Interviewer: A helix on the target, a DUF1330 domain-containing protein from Sphingosinicellaceae, presents an aspartate that the starting antibody rings with CDR-H2 side chains.

The target is MDSDGPHYLLVSAKVSDRAKMGAYAKALADSGLYARHGGFYRFIGQPCADMESWDGSSIVCAEFPSRSAAEAFWHSAEYQNDIKPLRDGAGTFHVALFPAAPTKATVKA

The starting Fv is VH: EVQLVESGGGLIQPGGSLRLSCAASGLTVSDNFMSWVRQAPGKGLEWVSVIYPTGRAYYADSVKGRFTISRDNSKNTLYLQMNSLRAEDTAVYYCARTTNKGISWGQGTLVTVSS VL: DIQMTQSPSSLSASVGDRVTITCQASQDIRKLLNWYQQKPGKAPKLLIYDADKLETGVPSRFSGSGSGTDFTFTISSLQPEDIATYYCQQSYTRLVTFGQGTRLEIK

Predicted structure:
Amino acid sequence: MDSDGPHYLLVSAKVSDRAKMGAYAKALADSGLYARHGGFYRFIGQPCADMESWDGSSIVCAEFPSRSAAEAFWHSAEYQNDIKPLRDGAGTFHVALFPAAPTKATVKA
Amino acid sequence: EVQLVESGGGLIQPGGSLRLSCAASGLTVSDNFMSWVRQAPGKGLEWVSVIYPTGRAYYADSVKGRFTISRDNSKNTLYLQMNSLRAEDTAVYYCARTTNKGISWGQGTLVTVSS
Amino acid sequence: DIQMTQSPSSLSASVGDRVTITCQASQDIRKLLNWYQQKPGKAPKLLIYDADKLETGVPSRFSGSGSGTDFTFTISSLQPEDIATYYCQQSYTRLVTFGQGTRLEIK
């Protein structure tokens, strides 16, 4: 059974069309869709330093309060039909959802 | 600085048609969530329609099938085509840009539907 | 369809009074609620966004609080220029809805 603890939507992106990516990013921000699902960025963008052969990708790390909140965001009709299509052809994207690392406060028997 | 200037309002008989225009400056209409919101005299605010950057449009039930939101990206202009007008459509119509921090409004244009 | 109910529908108060207006949503909208001021003949002006965040340039006598379904808007010390109608607006769905408004007058 999945925890209701924080979950992280991680996006790796290589942008090939900056105008399309910009339009997507603006629409996503203006929609308020992250906030509707309790999500916010922990970090976003290019690395500040290349520690070992970074592949040039930008990373989005968005935190949500639960797995169900993150999945509701991603699968929402608004995201899938009205926001996500704006990035079609903008680059290569890899997206997955990760649970937070366990903490003593979130693990109860 | 964002400016939204509505025009095309006026007096029309029931069953008639009008097209409202909203000239935008300081923003690109096709990159924004553009909306129409109306206010009947002495009444509250009612959302009418929104057009998304994808071009997909959504309507309030009270106007669905009668009103069409559109835009001309080359003119940076938003439109509202209003058909089959009724007395209850009498209102000030505001052009608006919606962001996650709320609504930016134009000055409004008055539409009066009366015999 | 999220219904927004404001109370009261009208209110009279004296300069210097604390004024409180409430807004109730028909479902949980988190903190995604905005407050607008509309003076006669003018377009609405955003005062508070996300329930409790003051918009730039808005006097600090205005504040908001609440989450979930119950929200409160407060003017700590009413000024003559605060005569207006006040609206709440949910931003939880793309089909935004407004409260019916609260008309504020000076006694």

How should we read what follows?

Designer: Every structure and outcome is computed, and none rests on a binding measurement. Numbering is sequential along each chain, so that aspartate is target D82. The best design so far serves as the template for each mutant.

Interviewer: What does heavy-chain D31W do in CDR-H1?

Designer: Predicted affinity decreases. The aspartate rests against target K26, while tryptophan only grazes it. The bulky ring apparently gains little, and it removes a negative charge beside a lysine.

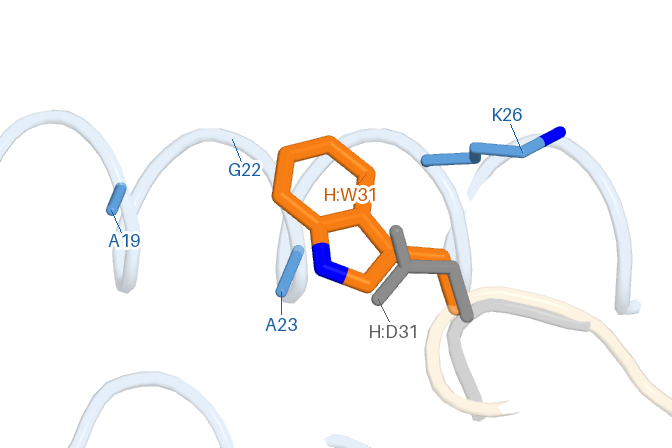
Heavy-chain D31W near target K26, with the old side chain gray, the new one orange and target residues blue. Only one of the repeated predictions is pictured each time, with dashes for its possible hydrogen bonds; the text follows the consensus of the predictions, so the two can differ.

Interviewer: And heavy-chain Y58G/light-chain L32I?

Designer: Predicted binding is weaker. Glycine gives up the tyrosine's hydrogen bond and packing with target D82, and heavy-chain Y52 loses target E78. In CDR-L1, isoleucine meets target A35 and R36 as leucine does. Light-chain R94 gains a hydrogen bond to target D30's backbone, but the CDR-H2 losses probably outweigh it.

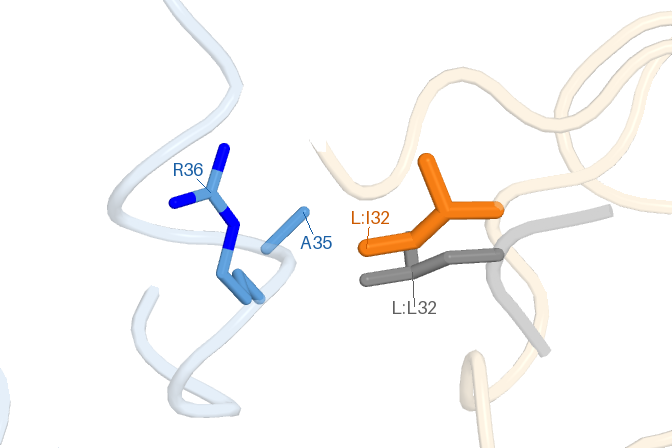
Light-chain L32I beside target A35 and R36.

Interviewer: What about heavy-chain Y52K, in CDR-H2?

Designer: Computed binding goes down sharply. The tyrosine hydrogen-bonds to target E78 and lies against both E78 and D82. Lysine makes a salt bridge with D82 but leaves E78, which suggests that a charge pair cannot replace the ring and its hydroxyl.

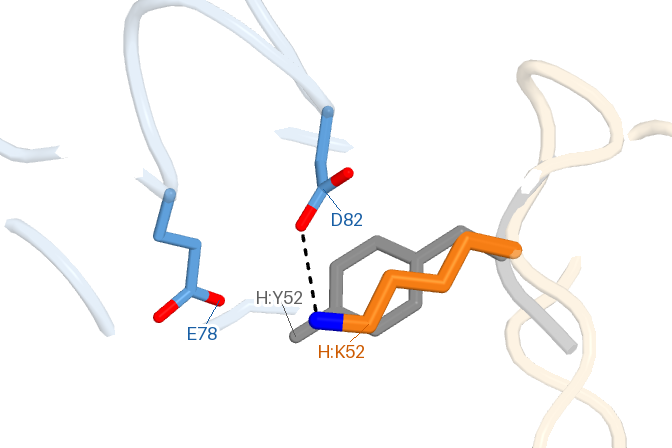
Heavy-chain Y52K with target E78 and D82.

Interviewer: Next door, heavy-chain P53L?

Designer: It is predicted to weaken binding greatly. Leucine keeps proline's contact with target L86 and reaches A27 too. However, heavy-chain T54 slips off L86, and heavy-chain Y58 stops packing against target D82. Proline's constrained backbone may be what positions these neighbors.

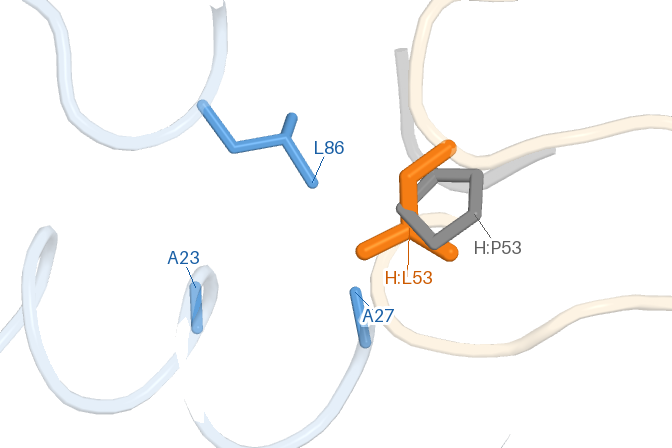
Heavy-chain P53L with target A23, A27 and L86.

Interviewer: How does heavy-chain N32Y fare in CDR-H1?

Designer: Predicted affinity decreases. Asparagine hydrogen-bonds to target K26, whereas tyrosine just leans on it. Heavy-chain R97 no longer sits near that lysine's like charge, but the lost hydrogen bond seems to matter more.

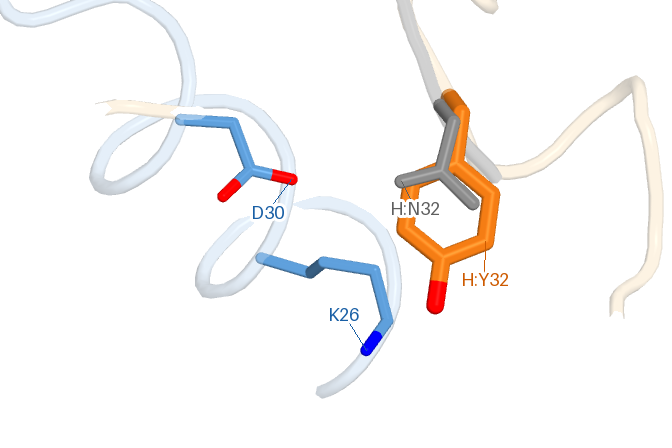
Heavy-chain N32Y near target K26 and D30.

Interviewer: And light-chain Y92G/L95E, in CDR-L3?

Designer: Predicted binding is stronger, so this mutant becomes the template. Position 92 only brushes target R36 before and after, and position 95 has no lasting contact either way. Light-chain R30 even loses its hydrogen bond to R36's backbone. The contacts don't explain the gain, and neither mutation can be singled out.

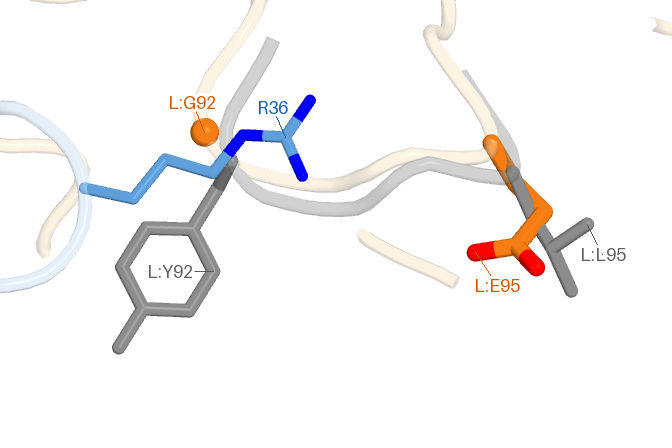
Light-chain Y92G/L95E with target R36.

Interviewer: What happens with heavy-chain P53G/R56T?

Designer: Computed binding goes down steeply. Glycine loses target L86, and threonine replaces arginine's salt bridge to target D82 with a hydrogen bond and packing. Light-chain R94 also loses the salt bridge it makes to D82 in the template. Lost charge pairing and a looser loop could both contribute.

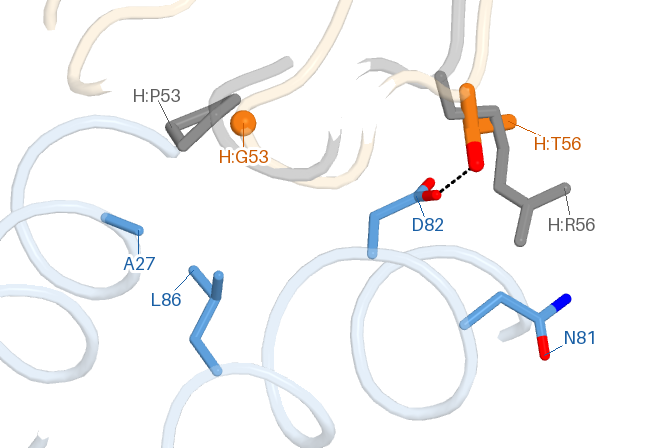
Heavy-chain P53G/R56T with target A27, N81, D82 and L86.

Interviewer: What about heavy-chain F33I, in CDR-H1?

Designer: Predicted affinity increases, and the mutation carries forward. In the template, phenylalanine touches target A27, D30, S31 and I83, while isoleucine keeps just D30 and S31. Heavy-chain R56 gains contact with target N81, although heavy-chain D31 and T99 lose theirs with the target. A smaller hydrophobic side chain may let the loops settle better against the helices.

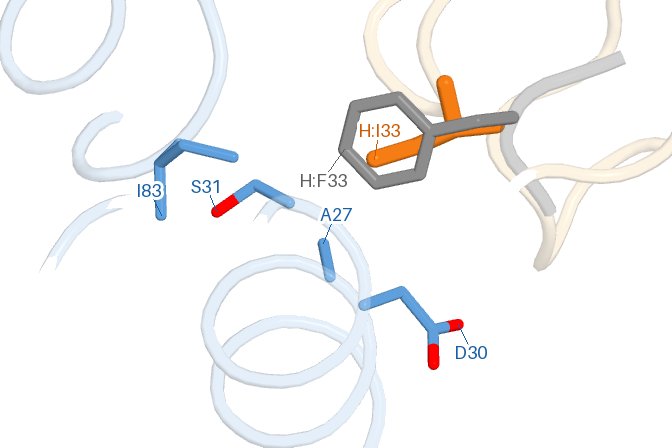
Heavy-chain F33I with target A27, D30, S31 and I83.

Interviewer: And heavy-chain I103F/light-chain L32V?

Designer: The pair is predicted to strengthen binding, and both join the template. Position 103, in CDR-H3, has no sustained target contact with either side chain. Valine keeps leucine's contacts with target A35 and R36, while light-chain R30 regains its hydrogen bond to R36's backbone and picks up target H37. The shorter valine may let CDR-L1 approach more closely, though an indirect effect of the phenylalanine is also possible.

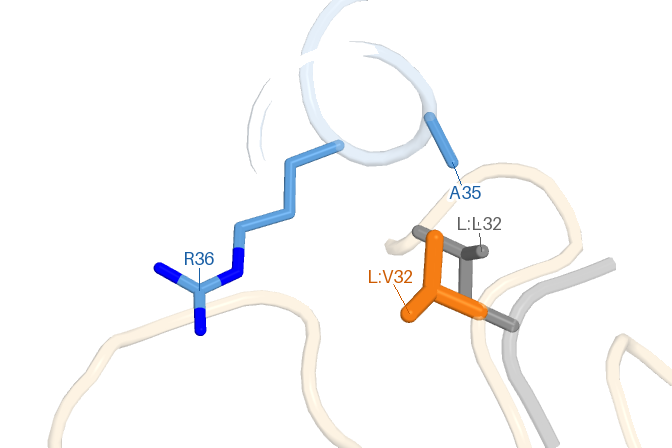
Light-chain L32V beside target A35 and R36.

Interviewer: How about light-chain R30E/S91I?

Designer: Predicted binding is much weaker. Glutamate touches target R36 and G38 but lacks arginine's hydrogen bond to R36's backbone. In CDR-L3, position 91 loses its own bond to R36, and the isoleucine scarcely reaches target S31. Heavy-chain N100 also loses its backbone bond to target D30. An opposite charge near R36 seems unable to offset these losses.

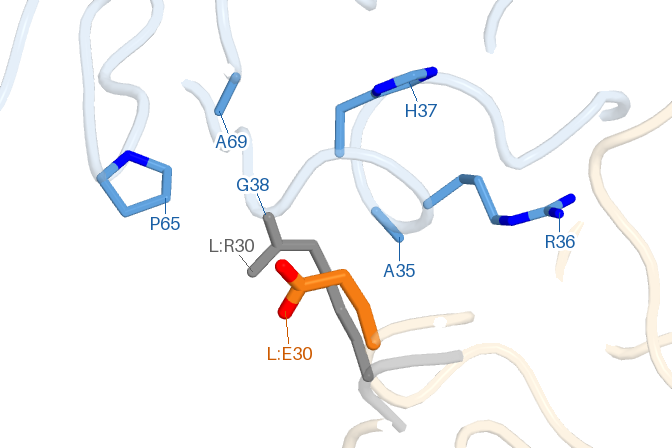
Light-chain R30E with target A35, R36, H37, G38, P65 and A69.

Interviewer: And light-chain R30F on its own?

Designer: Computed binding goes down. The ring spreads across target R36, H37, G38 and P65, but it cannot donate a hydrogen bond to R36's backbone. Like the glutamate mutant, this suggests the site favors a donor.

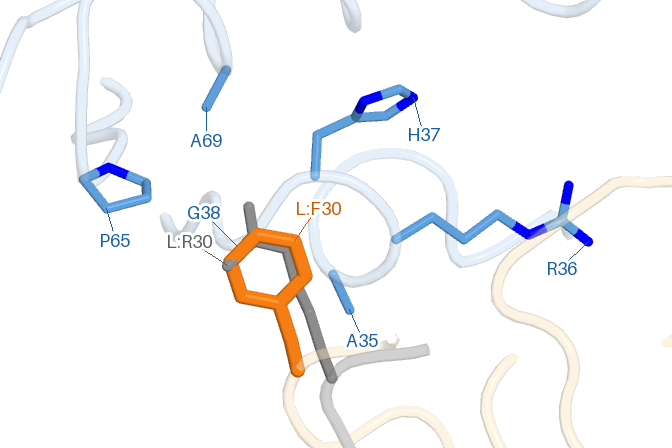
Light-chain R30F with target A35, R36, H37, G38, P65 and A69.

Interviewer: What does heavy-chain N32S/Y52N do?

Designer: Predicted affinity decreases greatly, and the placement of the antibody becomes too uncertain to describe new contacts. In the template, N32 hydrogen-bonds to target K26, and Y52 bonds to target E78 while covering D82 and I83. Shortening both may remove too much support.

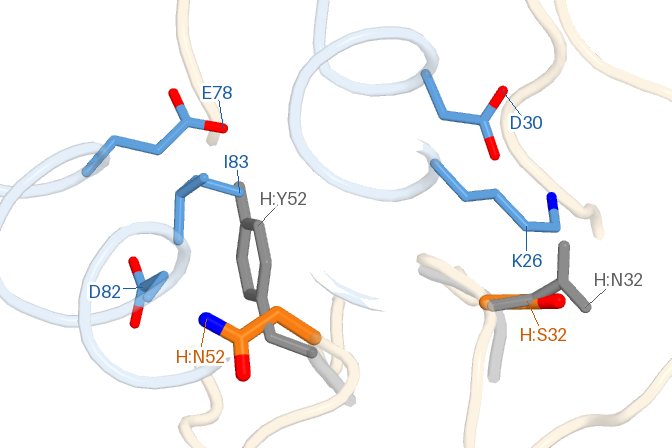
Heavy-chain N32S/Y52N laid onto the template's pose, with target K26, D30, E78, D82 and I83.

Interviewer: And heavy-chain Y58I/light-chain G92E?

Designer: This is predicted to weaken binding substantially. Isoleucine loses the tyrosine's hydrogen bond and packing with target D82. The glutamate's backbone gains a hydrogen bond to target R36, and heavy-chain R56 now lies against D82. The missing tyrosine is a plausible cause, though the glutamate may share the cost.

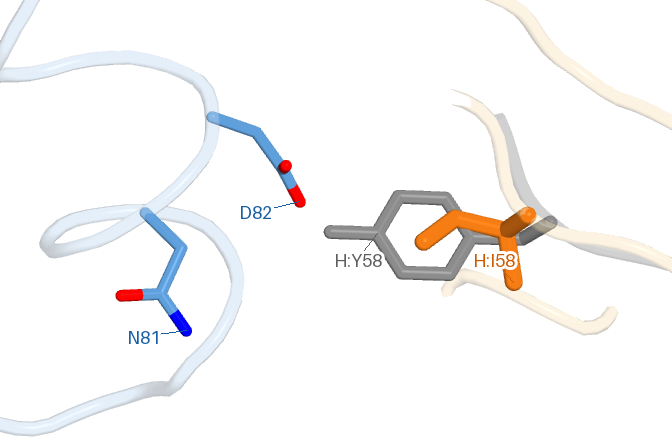
Heavy-chain Y58I near target N81 and D82.

Interviewer: What about heavy-chain P53K?

Designer: Predicted binding is far weaker, and the antibody adopts a different pose. Proline sits on target L86, whereas lysine ends up salt-bridged to target E78 and near the like charge of R36. That bridge belongs to a rearranged interface. As with leucine, losing proline's shape may be the problem.

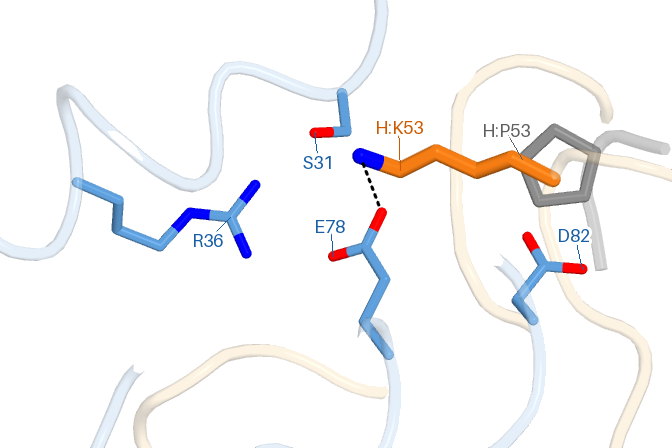
Heavy-chain P53K with the template laid onto the new pose, showing target S31, R36, E78 and D82.

Interviewer: How does heavy-chain Y58L/light-chain T93I fare?

Designer: Computed binding goes down. Leucine makes no stable contact where tyrosine holds target D82, though heavy-chain R56 adds packing there. In CDR-L3, position 93 loses its backbone hydrogen bond to target R36. Every replacement of Y58 so far loses D82, but each comes with another mutation, so its own cost is uncertain.

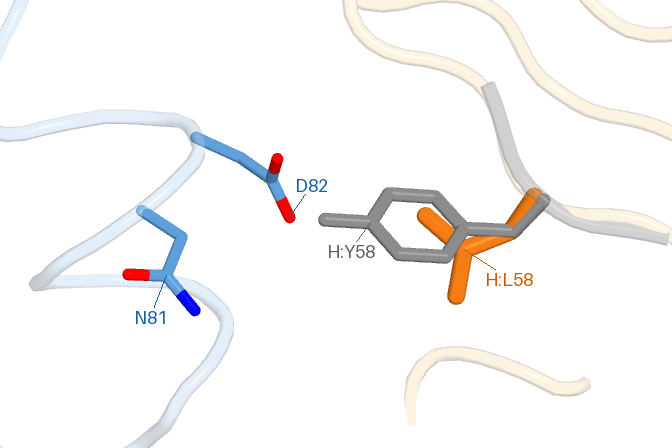
Heavy-chain Y58L near target N81 and D82.

Interviewer: And heavy-chain Y52D/P53I?

Designer: Predicted affinity decreases sharply, and no reliable binding arrangement emerges. The mutant removes the tyrosine that meets target E78, D82 and I83, along with the proline on L86. In the template's pose, the new aspartate would face acidic residues, which is probably unfavorable.

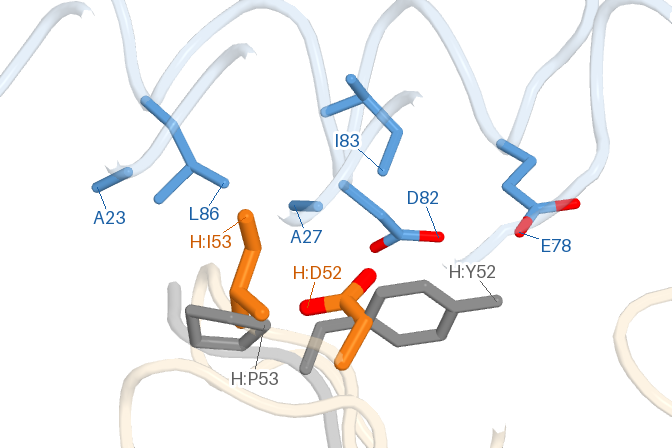
Heavy-chain Y52D/P53I laid onto the template's pose, with target A23, A27, E78, D82, I83 and L86.

Interviewer: What happens with heavy-chain I33Y/N100G?

Designer: Predicted binding is much weaker. Tyrosine keeps target D30 and S31 and adds packing and a hydrogen bond at A27's backbone. In CDR-H3, glycine preserves the backbone bond to D30. Yet heavy-chain Y52 loses target I83, heavy-chain P53 loses target L86, and light-chain R94 loses target E78. The larger ring may push its neighbors away, though the glycine could contribute.

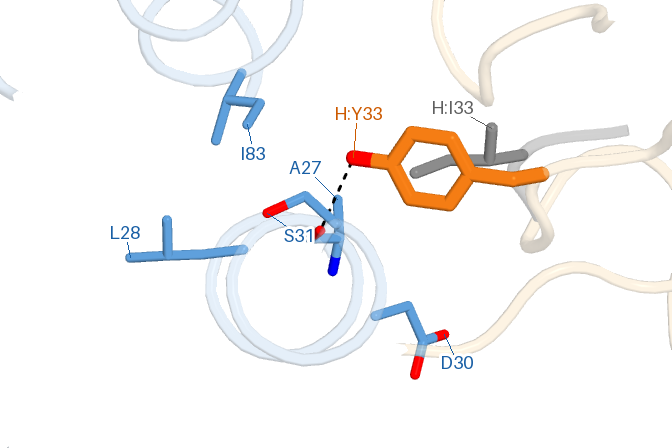
Heavy-chain I33Y with target A27, L28, D30, S31 and I83.

Interviewer: And heavy-chain I33K/light-chain V32L?

Designer: Computed binding goes down markedly. Lysine trades isoleucine's contacts with target D30 and S31 for a salt bridge to E78, close to the positive R36, and heavy-chain Y52 loses target I83. Leucine still touches target A35 and R36, but light-chain R30 loses H37 and its hydrogen bond to R36. That fits the idea that valine leaves CDR-L1 more room, without isolating it.

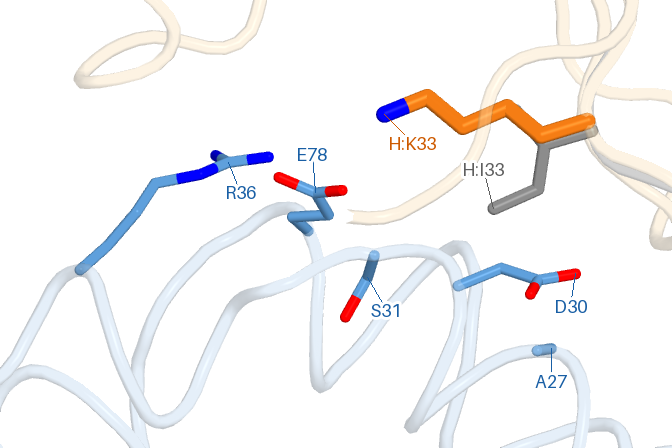
Heavy-chain I33K with target A27, D30, S31, R36 and E78.

Interviewer: Which design comes out best overall?

Designer: The one carrying heavy-chain F33I/I103F and light-chain L32V/Y92G/L95E. Its predicted binding is far stronger than the starting antibody's, and its interface is confidently modelled.

Its sequence is VH: EVQLVESGGGLIQPGGSLRLSCAASGLTVSDNIMSWVRQAPGKGLEWVSVIYPTGRAYYADSVKGRFTISRDNSKNTLYLQMNSLRAEDTAVYYCARTTNKGFSWGQGTLVTVSS VL: DIQMTQSPSSLSASVGDRVTITCQASQDIRKVLNWYQQKPGKAPKLLIYDADKLETGVPSRFSGSGSGTDFTFTISSLQPEDIATYYCQQSGTREVTFGQGTRLEIK

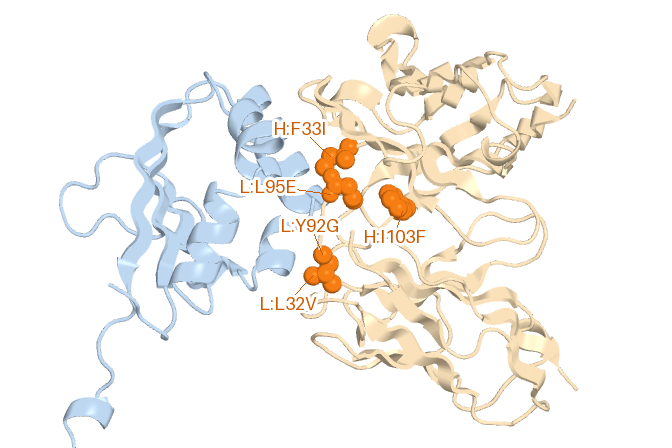
The final complex, with the target pale blue, the antibody pale orange and side chains that differ from the start as orange spheres.

Interviewer: So what does this target want from a binder?

Designer: Around target E78 and D82, the predictions favor tyrosines at heavy-chain 52 and 58, which combine packing with hydrogen bonds. The best design also pairs D82 with arginines at heavy-chain 56 and light-chain 94. Against target L86, they favor proline at heavy-chain 53.

Target K26 suits a hydrogen-bonding asparagine at heavy-chain 32. Target D30 and S31 suit a compact hydrophobic residue at heavy-chain 33, with the backbone of heavy-chain 100 bonded to D30. Around target R36, the favored arrangement has a donor arginine at light-chain 30, backbone bonds from light-chain 91 and 93, and probably a small valine at light-chain 32.

The predictions argue against bulky rings facing K26, lysines at heavy-chain 52 or 53 and probably 33, and trading an existing hydrogen bond for extra packing. A new contact is worth little here if it displaces its neighbors.